# Refining a minibinder against a Streptosporangiaceae transcriptional regulator

The target is a transcriptional regulator from Streptosporangiaceae, possibly just one domain of it. The site is mostly helical, with a short loop, and combines methionines and other hydrophobic residues with a few charged ones. The binder has 82 residues and three helices.

Target sequence: MRDEEAVRRFVERMGRMLAAMGVPPMAARVLLTVMTAEEDALSAADLAERLGASSGAISGAVRYLVDMDLLRREPVPGSRRDLYLLSGQSWWEATMSKMNRLQLIADTVEEGIAAVGGPGSRPGHTMAEMRDFFAFCHDEILLMLERWERRKPVHD

Starting binder: SDPAVRLFQFFLLLNYFFGLLDLAEEHPDDPEAVREISEALGEIYDRLKALVGGNAPSAEEMARIRRLVEDVKRRARRRRRR

This is the structural model for those sequences.
Amino acid sequence: MRDEEAVRRFVERMGRMLAAMGVPPMAARVLLTVMTAEEDALSAADLAERLGASSGAISGAVRYLVDMDLLRREPVPGSRRDLYLLSGQSWWEATMSKMNRLQLIADTVEEGIAAVGGPGSRPGHTMAEMRDFFAFCHDEILLMLERWERRKPVHD
Amino acid sequence: SDPAVRLFQFFLLLNYFFGLLDLAEEHPDDPEAVREISEALGEIYDRLKALVGGNAPSAEEMARIRRLVEDVKRRARRRRRR
Repeated sequence: MRDEEAVRRFVERMGRMLAAMGVPPMAARVLLTVMTAEEDALSAADLAERLGASSGAISGAVRYLVDMDLLRREPVPGSRRDLYLLSGQSWWEATMSKMNRLQLIADTVEEGIAAVGGPGSRPGHTMAEMRDFFAFCHDEILLMLERWERRKPVHD
Repeated sequence: SDPAVRLFQFFLLLNYFFGLLDLAEEHPDDPEAVREISEALGEIYDRLKALVGGNAPSAEEMARIRRLVEDVKRRARRRRRR
């Protein structure tokens, strides 16, 4: 049975945590409202009404969340309105695509080192550090995601 | 700082970084956009390094980076419409 007071306490508590991490406050409220809603998706008008916020504030918040792959925008056929829902599995797939880009950046920087005078030159040393950093990030995040996959519960 | 907090902030910063790379691809013939994007990418790169090294940005620093990215995007899109 859904407990509306407990849901409100969760949204408030998690909202403050997300804001402390750098998520804009209205975006945090929108995300958590979608996350805790009984509906699978909400319109911008639904969000404005539930949050008591202007259409401009909701528009900015959903744009941020879609750009960050935290919400997905779903067009309604025959309408100018969009629905917003959690990214779900799509977030994981988008994140994996971004991890491939980290390695691409590292490889591209590597190709440029010789052109700037090799790794012993000042610009080559800086570029070698950049290559190493992005390759490290790629490898560590990929390992983390692989470990997470192994921990997923088996659903009946 | 809490490792979970640092990991989440890392993904926020990484998304800003790739969002600017995408913006650069959308505005290849706008030298002012390329300059502003390159400067913002450098700032985000420095923060990513600091974060991995254990120095998490404050909420205020994260907000500044967010506004920087938003401002760069807004100016580039405004110039294109002209």

The structures are computer models and the binding effects are predictions made from them, so nothing here is measured.

## 1. L12F, Y16F, F17I, R66K

With L12F, Y16F and F17I in helix 1 and R66K in helix 3, predicted binding is greatly reduced from the start. Originally, L12 and Y16 touch target M68, F17 meets target I105 and F134, and R66 lies against target P24 and Y64. Y16F removes the hydroxyl that can hydrogen-bond to target Y64, but the mutant cannot be placed reliably, so the cause is unresolved.

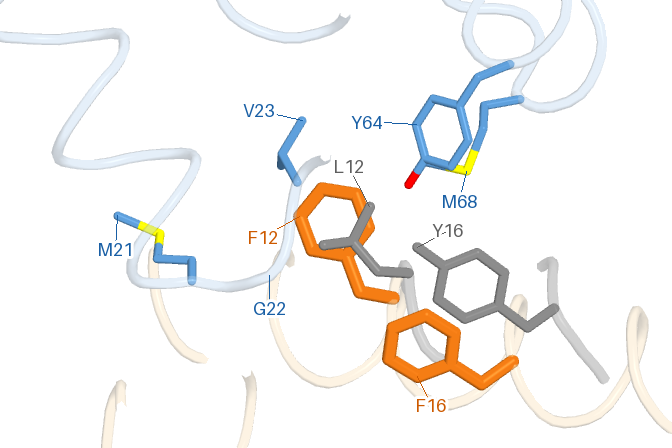
L12F and Y16F near target V23, Y64 and M68, with old side chains gray, new ones orange and target residues blue. Here and below, any dashes link polar atoms that lie close in one sampled model; the text counts only contacts that most of the models share.

## 2. L7F, F11L, Y16A, V52Y

This mutant combines L7F, F11L and Y16A in helix 1 with V52Y in helix 2, and ranks far worse. In the starting design, L7 contacts target M144, F11 target T95 and I141, and V52 target F133. Alanine cannot reproduce Y16's hydrogen bond, though with no dependable model of this complex, no single replacement can be blamed.

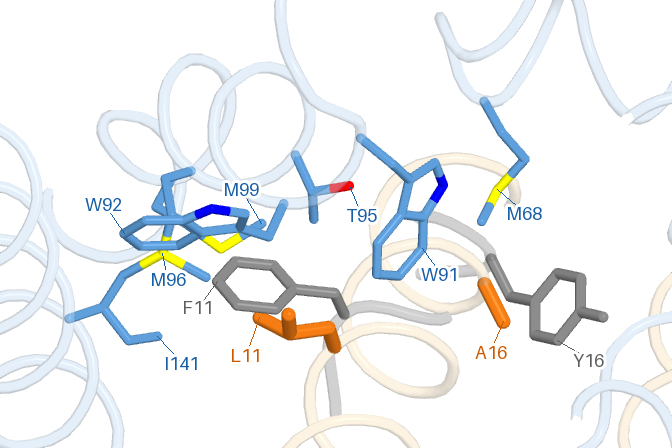
F11L and Y16A with target M68, T95, M99 and I141.

## 3. L7V, F8Y, L12E, E70K

L7V, F8Y and L12E in helix 1, plus E70K in helix 3, come out behind in the prediction. V7 loses target M144. Y8 and E12 both hydrogen-bond to target Y64, while binder Y16 and Q9 lose their bonds to the target. K70 also puts a positive charge near target R63. Any of these could outweigh the new bonds.

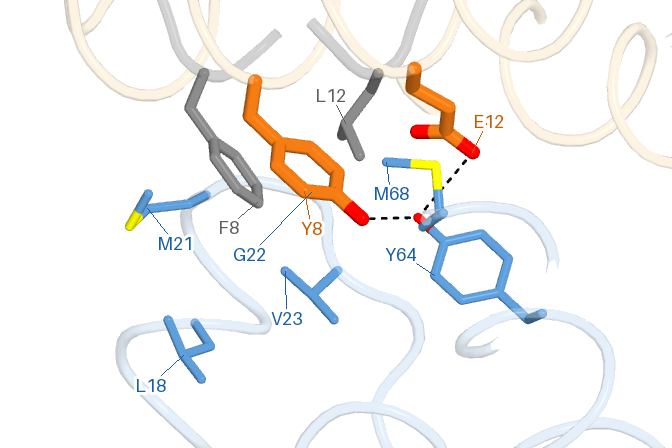
F8Y and L12E with target M21, V23, Y64 and M68.

## 4. G19Q

Predicted binding is improved by G19Q in helix 1, and this mutant becomes the running best. Glycine makes no lasting contact, whereas glutamine is long enough to hydrogen-bond to the backbone of target D67. That apparently more than repays the loss of binder N15's bond to target K98 and binder F18's contact with target I105.

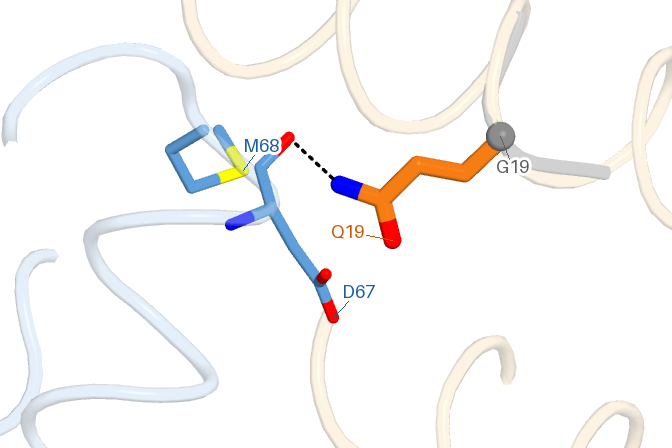
G19Q beside target D67 and M68.

## 5. N55E

The loop replacement N55E leaves predicted binding essentially unchanged and is not kept. Neither side chain engages the target consistently, and binder F18 regains target I105 without evident benefit.

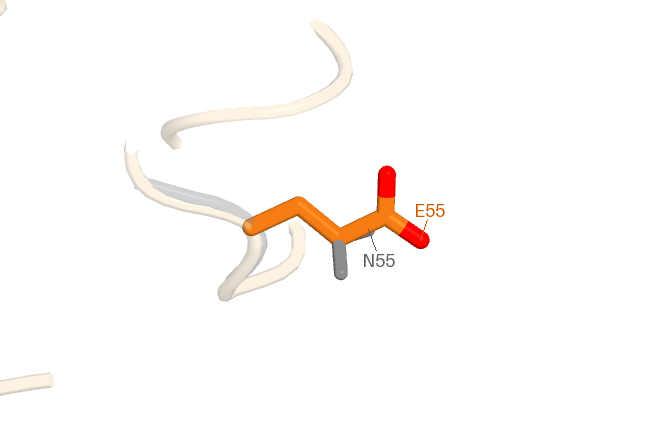
N55E, with no target residue near enough to show.

## 6. L12F, F18S, L21I, D22G

Predicted affinity falls sharply with L12F, F18S, L21I and D22G, all in helix 1. F12 reaches more target residues than leucine, and I21 keeps target I105. However, S18 gives up the ring's contacts with target R101 and L102, and G22 abolishes the salt bridge to that arginine. Binder F8 and Q9 lose contacts too, so the damage may have several sources.

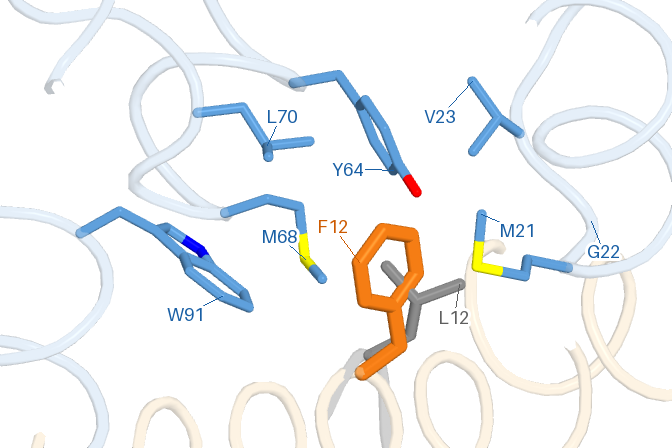
L12F among target M21, V23, M68 and L70.

## 7. L14R

On its own, L14R in helix 1 ranks far worse. Leucine rests against target L102. Arginine keeps that contact and hydrogen-bonds to the backbone of target K98, but binder F18 loses both of those residues. A long, positive side chain probably suits this spot poorly, with hydrophobic surface and a lysine so close.

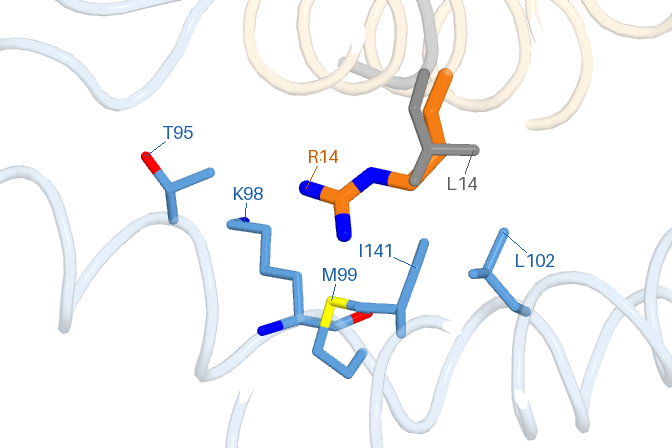
L14R with target K98, M99 and L102.

## 8. L7H, F8M, F17L, K49Y

Together, L7H, F8M and F17L in helix 1 and K49Y in helix 2 are predicted to diminish binding greatly. L17 and Y49 retain target F134 and F133, respectively. H7 loses target M144, M8 loses target L18 and V23, and binder Q9 no longer bonds to target M21. This suggests trouble early in helix 1 without isolating a cause.

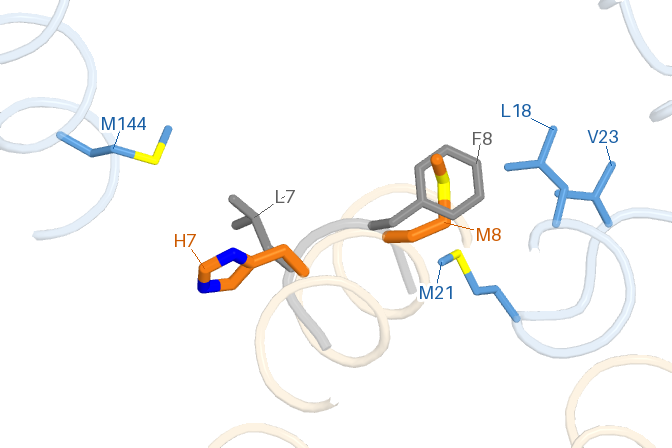
F8M and L7H with target L18, M21, V23 and M144.

## 9. L13A, L14A, N55E, P57A

L13A and L14A in helix 1, with N55E and P57A in the loop, come out ahead in the prediction, and all four carry forward. Of the old residues, only L14 touches the target steadily, and alanine loses that contact with target L102. Meanwhile, binder F11, L12 and F18 gain target M99, G22 and I105, respectively. Smaller side chains may let the helix settle differently, but the credit belongs to the set.

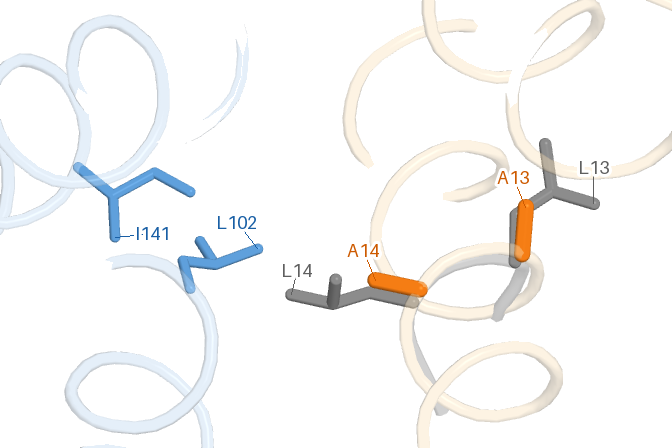
L14A and L13A with target L102 and I141.

## 10. L7I, F17S, L48A, K49W

Predicted binding is reduced by L7I and F17S in helix 1 combined with L48A and K49W in helix 2. I7 loses target M144, S17 loses target I105 and F134, and A48 also lets go of target F134. W49 touches target F133 as lysine does. Thinner hydrophobic packing is a plausible explanation.

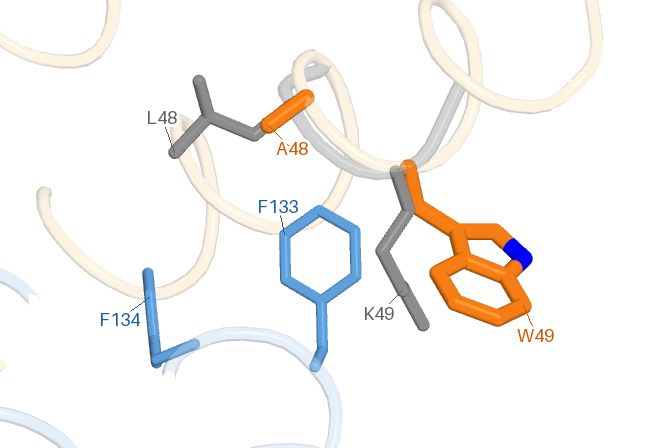
L48A and K49W beside target F133 and F134.

## 11. F17L

Tested alone, F17L in helix 1 ranks about level with the running best and is not adopted. Leucine reaches target I105 and F134 just as phenylalanine does, suggesting that this contact needs no aromatic ring.

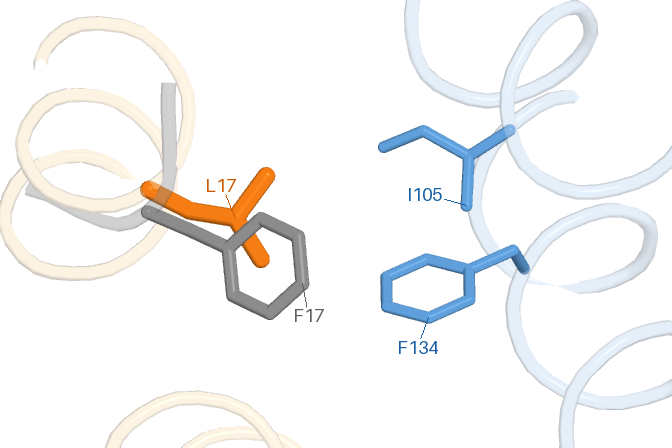
F17L with target I105 and F134.

## 12. A59N

Predicted affinity falls with A59N in helix 3. Alanine sits against target A20, while asparagine only grazes target A19 and G22. The larger, polar amide probably fits this close approach less well than a methyl group.

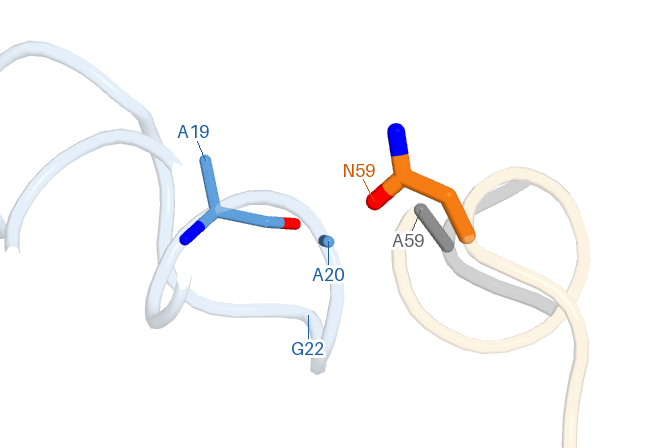
A59N near target A19, A20 and G22.

## 13. N15W

The helix 1 replacement N15W ranks worse. Asparagine hydrogen-bonds to the backbone of target M68. Tryptophan spreads across target M68, D69 and K98, but that bond disappears, as does binder L12's contact with the methionine. Extra bulk seems a poor substitute for a well-placed amide.

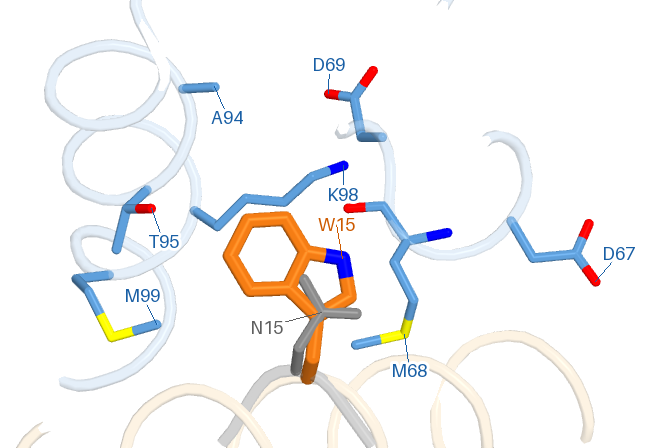
N15W with target M68, D69 and K98.

## 14. F8Y

F8Y, in helix 1, is predicted to diminish binding. Both rings touch target L18, M21 and V23, so the contacts do not explain the result. One possibility is the cost of stripping water from a hydroxyl in a nonpolar patch.

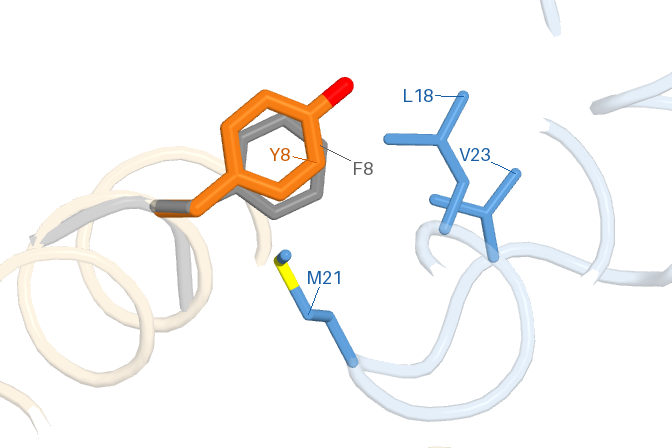
F8Y with target L18, M21 and V23.

## 15. F18Q, Q19I, R66E, K73R

With F18Q and Q19I in helix 1 and R66E and K73R in helix 3, the mutant comes out far behind in the prediction. Q18 loses target K98 and L102 while picking up target L104. I19 cannot make glutamine's bond to target D67, and E66 loses target P24. R73 preserves a salt bridge to target D67, so the other three look likelier causes.

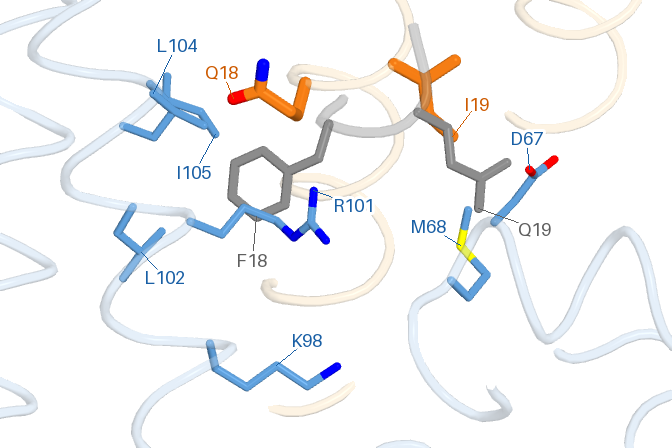
F18Q and Q19I with target D67, K98, R101, L102 and I105.

## 16. F8L, F11V, F17L, E43I

Predicted affinity rises with F8L, F11V and F17L in helix 1 and E43I in helix 2, giving a new running best. L8 keeps only target M21, V11 still meets target M99, L17 retains target I105 and F134, and position 43 stays off the interface. These contacts offer no clear reason for the gain. F17L alone is neutral, which points to the other replacements or the combination.

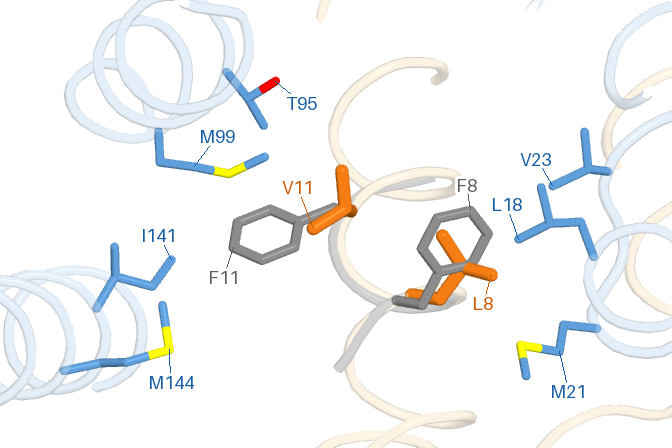
F8L and F11V with target L18, M21, V23 and M99.

## 17. F18I, L21R, L48I, E70D

Predicted binding is greatly reduced by F18I and L21R in helix 1, L48I in helix 2 and E70D in helix 3. I18 loses target M99 and L102, and R21 shifts from target I105 to L104. I48 keeps leucine's partners, D70 gives up only a faint contact, and binder K49 loses target F133. Poorer packing at binder positions 18 and 21 is a reasonable suspect, though neither is tested alone.

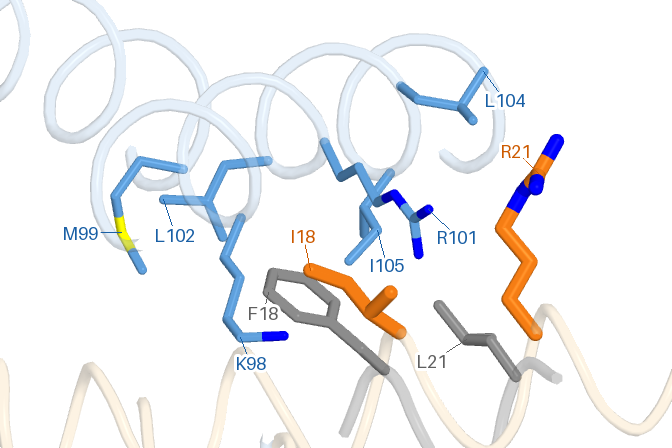
F18I and L21R with target M99, L102, L104 and I105.

## The overall best and what this target wants

Mutant 16 is the overall best and ranks far better than the start in the prediction. It carries F8L, F11V, L13A, L14A, F17L, G19Q, E43I, N55E and P57A.

Final binder: SDPAVRLLQFVLAANYLFQLLDLAEEHPDDPEAVREISEALGIIYDRLKALVGGEAASAEEMARIRRLVEDVKRRARRRRRR

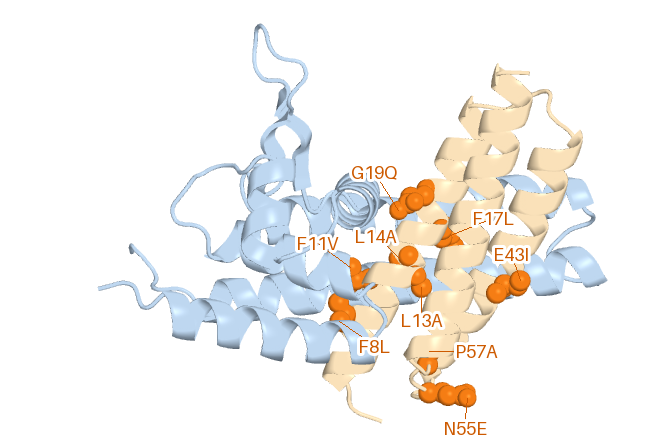
The final complex, with the target pale blue, the binder pale orange and side chains that differ from the start as orange spheres.

The predictions favor a hydrophobic face on helix 1, with F18 spanning target K98, M99, R101, L102 and I105. Every mutant replacing that ring ranks far worse, though always alongside other replacements. Binder position 17 accepts leucine or phenylalanine, and smaller nonpolar residues at 8, 11 and 14 are favored in combination. On helix 2, Y45, L48, K49 and V52 cover the patch around target F133, while helix 3 prefers alanine to asparagine at position 59.

Around this core, the predictions favor amides at binder positions 15 and 19, which bond to the backbone of target M68 and D67. The best model also keeps hydrogen bonds from Q9 to target M21 and Y16 to target Y64, plus salt bridges from D22 to target R101 and K73 to target D67. The clearest things to avoid in the binder are tyrosine at 8, arginine at 14, tryptophan at 15 and asparagine at 59, each predicted to weaken binding by itself.